Designing a nanobody against a bacterial monooxygenase

The target is an antibiotic biosynthesis monooxygenase from Gammaproteobacteria, possibly a single domain of the full protein. The binding site spans helices, strands and their connecting loops, and it presents both charged and hydrophobic side chains.

Target sequence: MLTIIARPTVDPTQLEKVKAAMLELVMQSRQEEGCLFYELHQDKQQSNRFVFVETWQNKALWKQHMEGEAIRTFNEKISGAIIGFELQEMTKIA

The binder is a nanobody of 114 residues, with three binding loops called CDR1, CDR2 and CDR3.

Starting sequence: QVQLVESGGGLVQVGGSLRLSCVVSGSDFSLYWVGWYRQAPGKRREMVADISGRGKAYYAGSVKGRFTISRDNAKKTSYLQMNNVKPEDTGVYYCRLGFFLEYWGQGTQVTVSS

This is the structural model for those sequences.
């Protein structure tokens, strides 16, 4: 199993647009093969900071997601609106 | 750091062909989508073609059947083959790499002359 933690920081002036696109991505991603868990979290103090928490059956199915239409469309909608980003591939140990 | 360098632009006659290249450094190239965009004078930048890490390609309607996007993951390079060019294809062509954060090259000029 593969855990993905993705941490975008959104341009505050475009927050509504990006959040709507992120919610749509969550809904689409939950229906994809190999997606076991897919959540979006918003920081309570810095509302333009978000965390995606994802679990995929394996890395190959996660790569399929990354190459899919949902990701392509999402990237178009958020173009120019992201000011920071980190991604970690992790193993669940507890 | 991620850098994108476009090349291959220039003057091309109507109906001619041109091949653009985009070399990417400093990233996990094979994982992410690469896009080609263009901007004509006085217009907004528009998508021309996108290609996934495994080679699925998408095209704007105005170039479909005339342009071909490709990639060589070993060379971290994307190509845009432009065939049967029209005056409306004139503009600065940019490559884009990204997922959330996006990176752009500085662009390469394509001028279609009659």

Residues are numbered sequentially along each chain, without an antibody numbering scheme. Every structure and binding outcome here is computed, and none is measured. Each mutant is made from, and compared with, the best design so far, called the parent sequence.

1. What does S52A do in the binder's CDR2, where serine rests against target E67? Prediction: binding is improved, and S52A joins the parent sequence. Alanine touches the same glutamate, so the hydroxyl appears dispensable, though the contacts do not explain the gain.

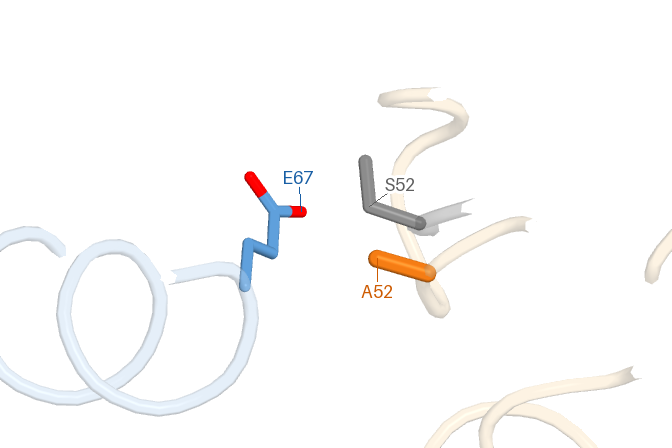
S52A beside target E67, with the old side chain in gray, the new one in orange and the target in blue. Only one of the repeated predictions is pictured each time, with dashes for its possible hydrogen bonds; only those that persist from model to model count as bonds in the text.

2. How does F100H fare in CDR3, where phenylalanine sits in a hydrophobic pocket formed by target P8, F52, F74, I78, I82 and F85? Prediction: the effect on binding is strongly negative. The nanobody can no longer be placed reliably on the target. Histidine is smaller and more polar, and it probably gives up water without finding good partners in the pocket.

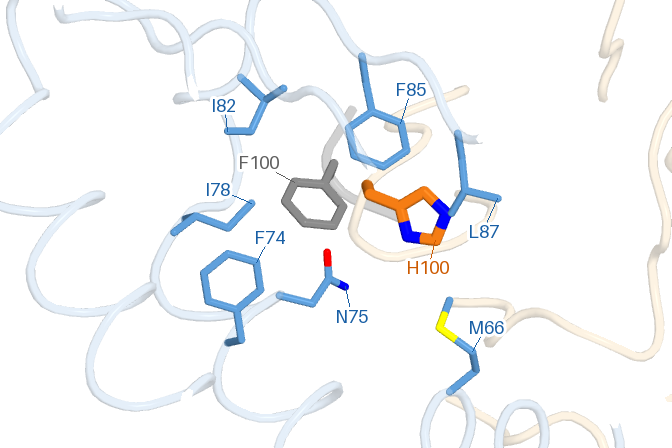
F100H among target F74, I78, I82 and F85.

3. What follows from L101I, at a CDR3 leucine that lies along target I82, I83, G84 and F85? Prediction: binding is reduced. Isoleucine loses the contact with target I83 and keeps the others. It branches closer to the backbone than leucine, a shape that may fit this strand less well.

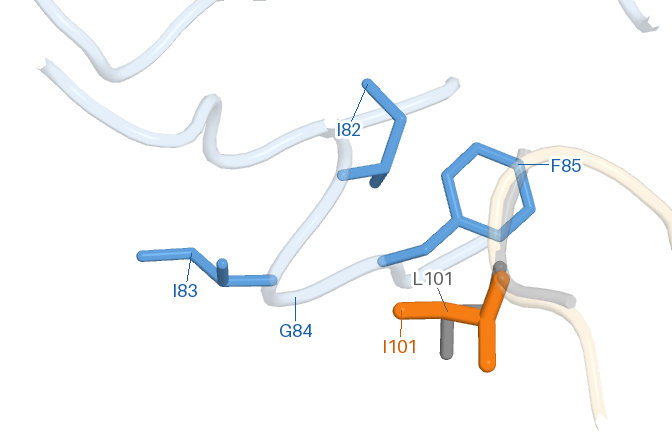
L101I along target I82, I83, G84 and F85.

4. Does F99L matter in CDR3, where the ring meets target M66, F85 and L87? Prediction: binding is essentially unchanged, and the parent sequence stays. Leucine reaches target M66 and F85 but not L87, while the backbone of binder F100 gains a hydrogen bond to target N75. The loss and gain may offset each other.

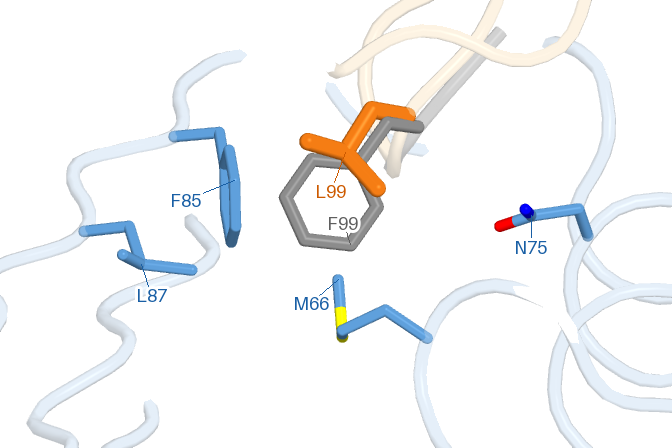
F99L with target M66, N75, F85 and L87.

5. What happens when G53A and L101G are combined? Binder G53, in CDR2, only grazes target E67, while binder L101 covers target I82 through F85. Prediction: binding is greatly reduced, and no dependable complex emerges. Stripping the leucine side chain from the strand is a plausible cause, but the two mutations are not separated.

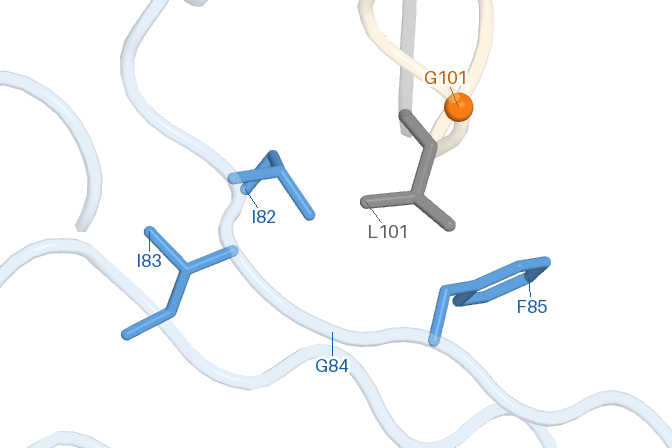
L101G beside target I82, I83, G84 and F85.

6. How does W33L with R54H compare? In CDR1, W33 hydrogen bonds to the backbone of target M66 and touches target E67, I71 and R72. In CDR2, R54 contacts target K63 and holds target E67 through a salt bridge and a backbone hydrogen bond. Prediction: a large negative effect, with the binding geometry left uncertain. Leucine cannot supply the indole's hydrogen bond, and mostly neutral histidine is a poor salt bridge partner, so either mutation could be responsible.

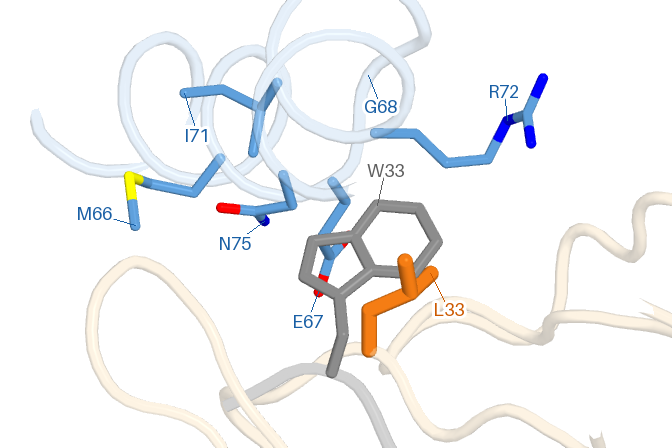
W33L near target M66, E67, I71 and R72.

7. What does the charge reversal D50R do in CDR2, where aspartate sits close to the similarly charged target E76? Prediction: binding is sharply reduced, and no trustworthy pose is found. Target R72 is also nearby and forms a salt bridge with this aspartate in the starting design. A binder arginine may repel it, or may simply be too long for the space.

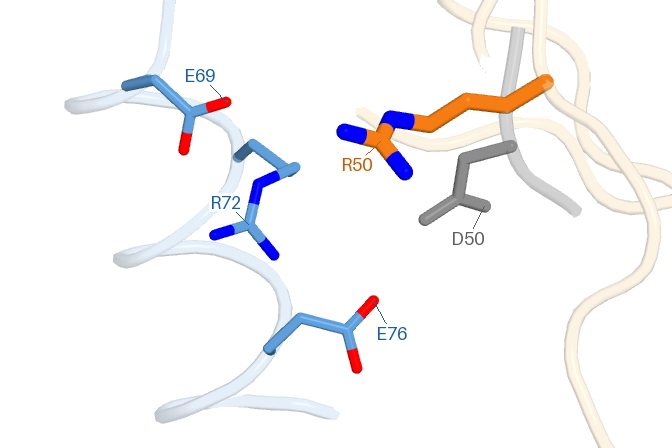
D50R with target E69, R72 and E76.

8. What comes of E102Q in CDR3, where glutamate hydrogen bonds to target S79 and the backbone of target G80? Prediction: the effect is negative. Glutamine keeps the bond to target S79 but trades the backbone of G80 for that of N75. The charged carboxylate may be the better hydrogen bond acceptor for this target loop.

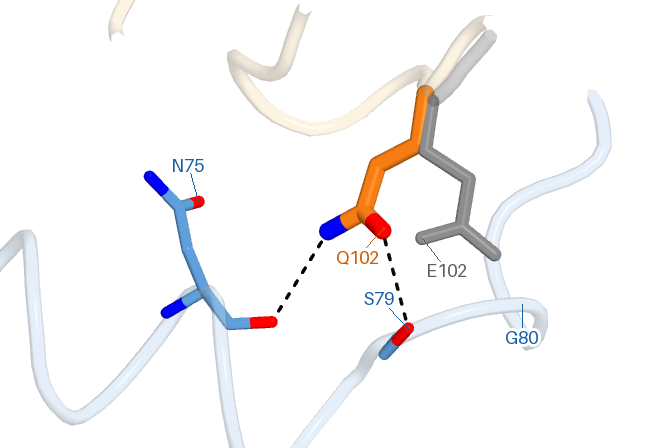
E102Q beside target N75, S79 and G80.

9. How does the design respond to R96E, at a CDR3 arginine that only brushes target N75 and S79? Prediction: binding is greatly reduced, with no clear docking arrangement. Such light contacts do not explain so large a loss. One possibility is repulsion between the new glutamate and target E76.

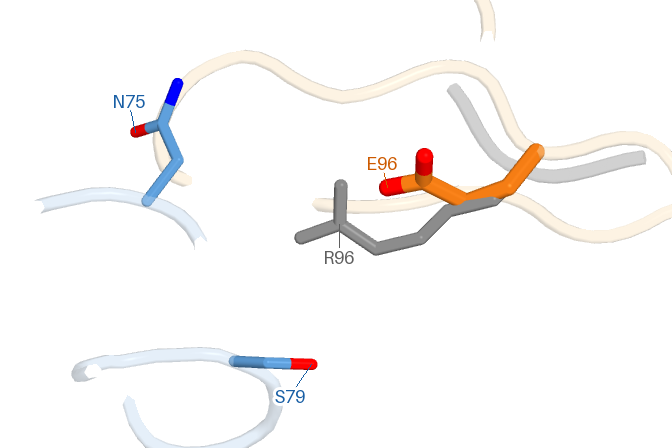
R96E near target N75 and S79.

10. What do Y58L and F99I do together? Binder Y58, in CDR2, leans on target R72, and binder F99 contacts target M66, F85 and L87. Prediction: the effect is strongly negative, and the nanobody's placement becomes unreliable. Removing both rings may cost too much packing, or isoleucine's branching may suit the loop poorly, but neither mutation can be singled out.

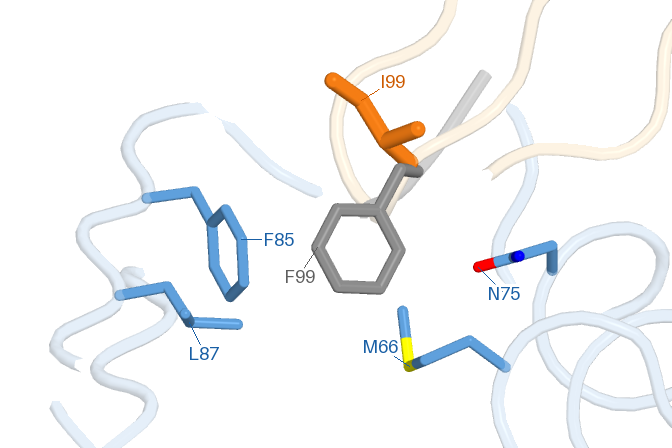
F99I with target M66, N75, F85 and L87.

11. What about F100L, which puts an aliphatic side chain where the ring meets target P8, F52, F74, I78, I82 and F85? Prediction: binding is greatly reduced, leaving no credible model of the complex. In this parent sequence, hydrophobicity alone seems insufficient, and the ring's reach or flat shape probably matters.

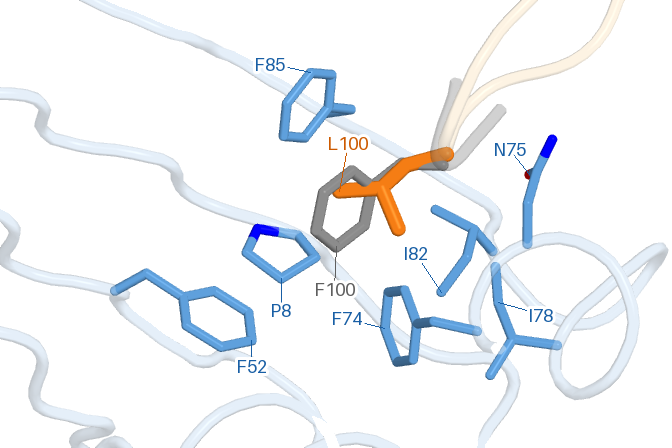
F100L among target P8, F52, F74, I78, I82 and F85.

12. What is the effect of Y58H, at the tyrosine lying against target R72? Prediction: binding is greatly improved, and Y58H is carried forward with S52A. Histidine keeps that packing and hydrogen bonds to target E69 and R72. Binder L31, Y32 and D50 gain contacts with target K63, M66 and R72 respectively, while binder R54 loses its backbone bond to target E67. A compact polar ring seems to suit this charged patch.

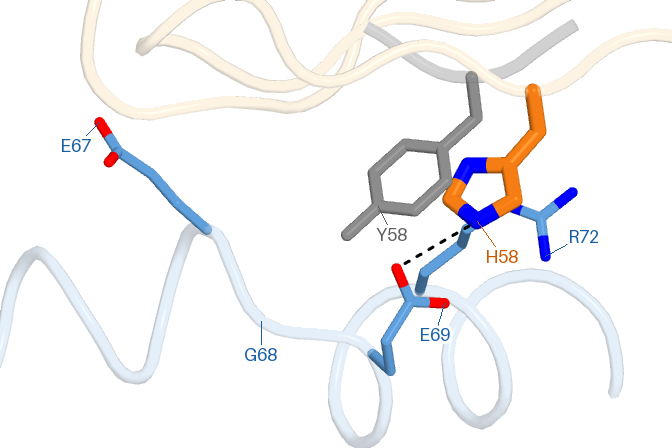
Y58H beside target E67, G68, E69 and R72.

13. How does F99L behave in this parent sequence, where the phenylalanine touches target M66, I71, F85 and L87? Prediction: binding is reduced. Leucine retains only target M66 and F85. Binder F100 gains a backbone bond to target N75 and binder L101 reaches target I83, but binder L31 and Y32 lose their new contacts, and binder R96 loses its bond to the target N75 backbone. The smaller side chain may cost more here because the ring has more contacts to give up.

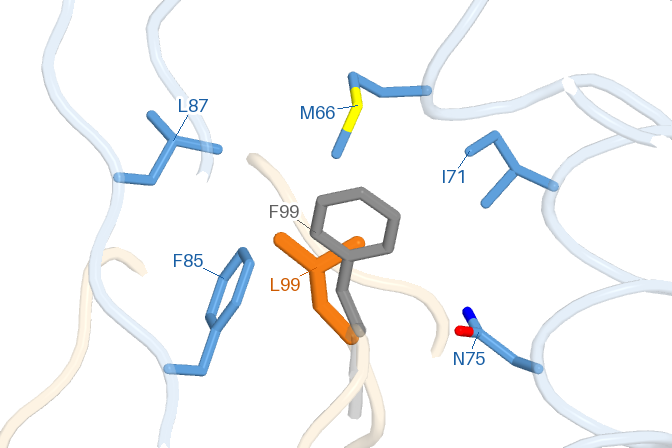
F99L with target M66, I71, F85 and L87.

14. What results from pairing R96K with F100V? Binder R96 hydrogen bonds to the backbone of target N75, and binder F100 contacts target P8, F52, F74, I82 and F85. Prediction: the effect is negative. Lysine makes no lasting contact, and valine touches only target I78, I82 and F85. Binder G98, L101 and E102 also lose their links to target N75, I82 and G80 respectively. CDR3 appears to loosen as a whole, and either mutation may contribute.

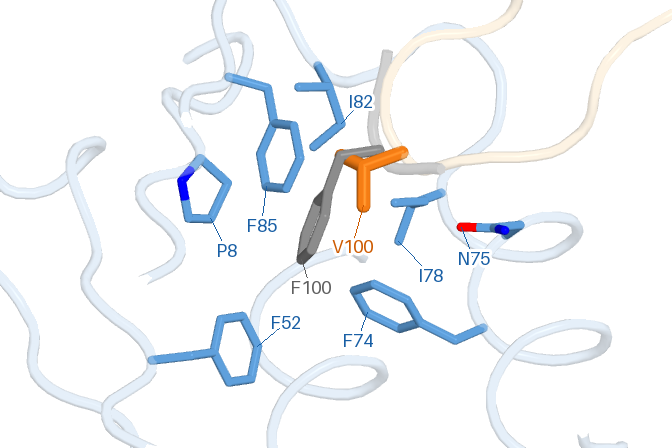
F100V among target P8, F52, F74, I78, I82 and F85.

15. What happens with G98V and F99L together in CDR3? The backbone of binder G98 hydrogen bonds to target N75, and binder F99 meets target M66, I71, F85 and L87. Prediction: binding is improved, and both mutations enter the parent sequence. Valine rests against target N75, and leucine against target M66 and F85. Binder R54 and F100 gain backbone bonds to target E67 and N75, and binder L101 reaches target I83, although binder L31 and Y32 lose contacts. Since F99L alone is unfavorable in the same parent sequence, G98V appears to make the difference, perhaps by adding packing and stiffening the loop.

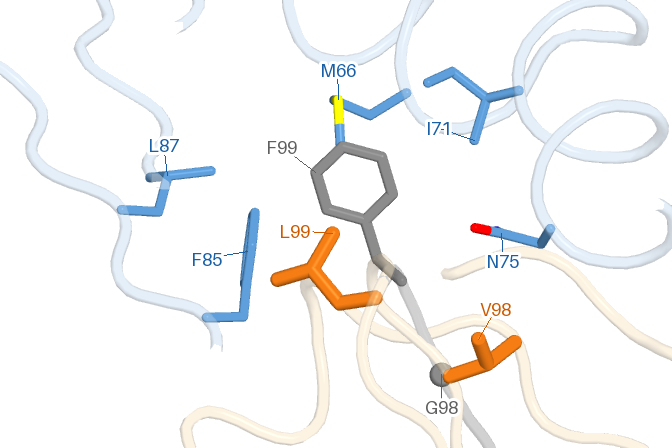
G98V and F99L with target M66, I71, N75, F85 and L87.

16. What does F100V do on its own, now that the ring contacts target P8, F52, F74 and F85 and its backbone bonds to target N75? Prediction: binding is about the same, and phenylalanine stays. Valine keeps the backbone bond and touches target F74, I82 and F85. The remodelled loop may depend less on a large ring. Because the parent sequence has changed, this does not pin the result of mutant 14 on R96K.

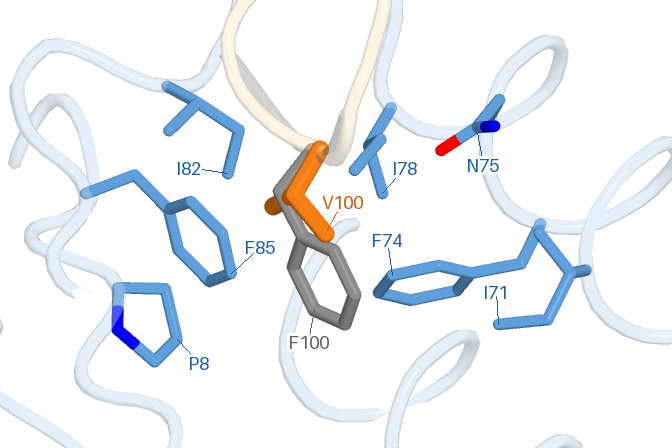
F100V near target P8, F74, N75, I82 and F85.

17. How does F100G fare alongside L101V? Binder F100 fills the pocket and bonds to target N75, while binder L101 spans target I82 through F85. Prediction: binding is reduced. Glycine only skims target N75, I78, I82 and F85, and valine keeps just target I82 and F85. Lost hydrophobic packing is the likely reason, though each mutation's share is unknown.

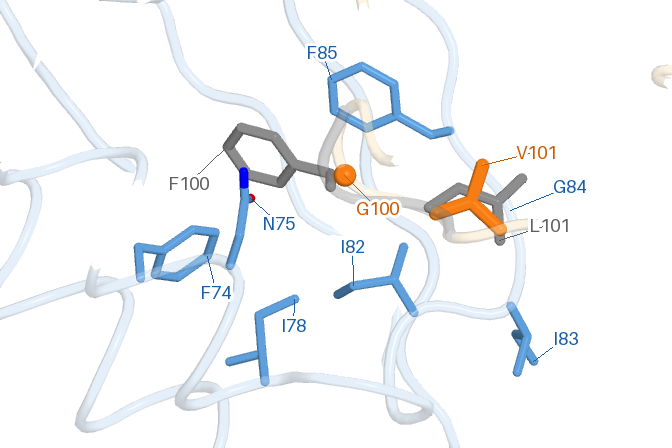
F100G and L101V with target N75, I78 and I82 through F85.

18. What follows from H58W, where histidine hydrogen bonds to target E69 and lies against target R72? Prediction: the effect is negative. Tryptophan keeps both interactions and binder W33 gains contact with target I71, but binder F100 loses its backbone bond to target N75. The local contacts do not explain the decline, though the bulkier ring may shift how the nanobody sits.

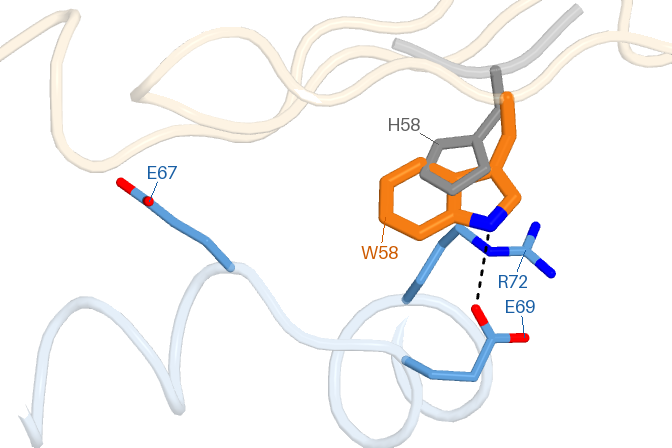
H58W beside target E67, E69 and R72.

19. What does F100Y do by adding a hydroxyl to the ring that touches target P8, F52, F74 and F85? Prediction: binding is effectively unchanged, and the parent sequence is kept. Tyrosine makes the same contacts and preserves the backbone bond to target N75. The pocket seems to accommodate the hydroxyl without gaining from it.

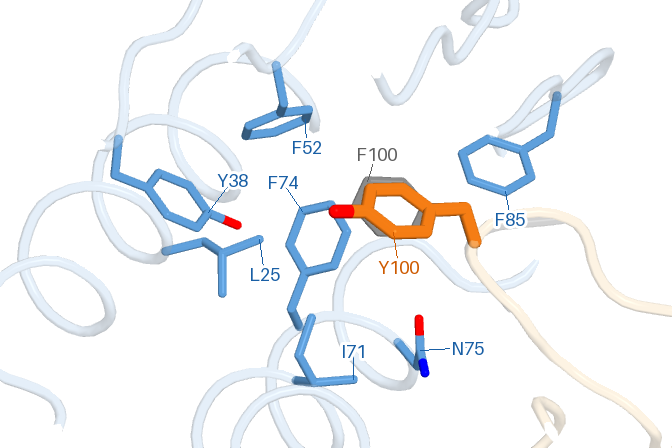
F100Y among target F52, F74, N75 and F85.

The best design overall is mutant 15, which carries S52A, Y58H, G98V and F99L. Its predicted binding is greatly improved over the start, and its interface is modelled with confidence.

Final sequence: QVQLVESGGGLVQVGGSLRLSCVVSGSDFSLYWVGWYRQAPGKRREMVADIAGRGKAHYAGSVKGRFTISRDNAKKTSYLQMNNVKPEDTGVYYCRLVLFLEYWGQGTQVTVSS

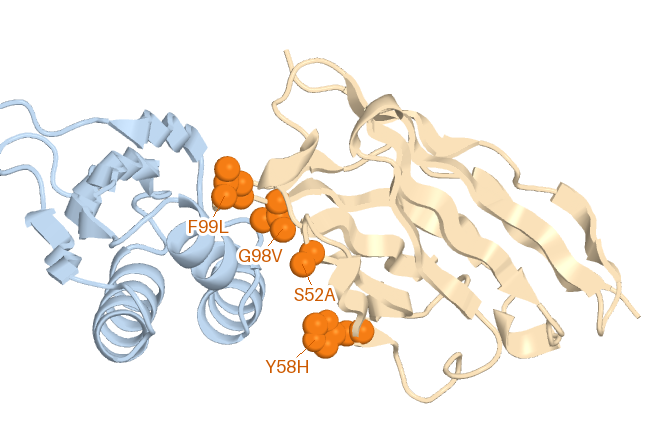
The final complex, with the target in pale blue, the binder in pale orange and the side chains that differ from the start as orange spheres.

On the hydrophobic side of this target, the predictions favor nonpolar side chains at binder positions 98 to 101. Valine at 98 sits against target N75, and leucine at 99 is part of an improvement only alongside it. Binder position 100 suits phenylalanine, with tyrosine or valine comparable once V98 and L99 are present. Histidine and leucine at 100 fare very poorly in the earlier loop. At binder position 101, leucine is preferred to isoleucine for covering target I82 through F85, and both double mutants that shrink it lose ground.

On the polar side, the predictions favor histidine over larger rings at binder position 58, facing target E69 and R72, and alanine over serine at binder position 52. They support keeping binder E102 for the target loop at S79 and G80, and keeping binder W33 and R54, tested only together, for target M66 and E67. They argue against reversing the charge of binder D50 or R96, which form salt bridges with target R72 and E76 in the final model.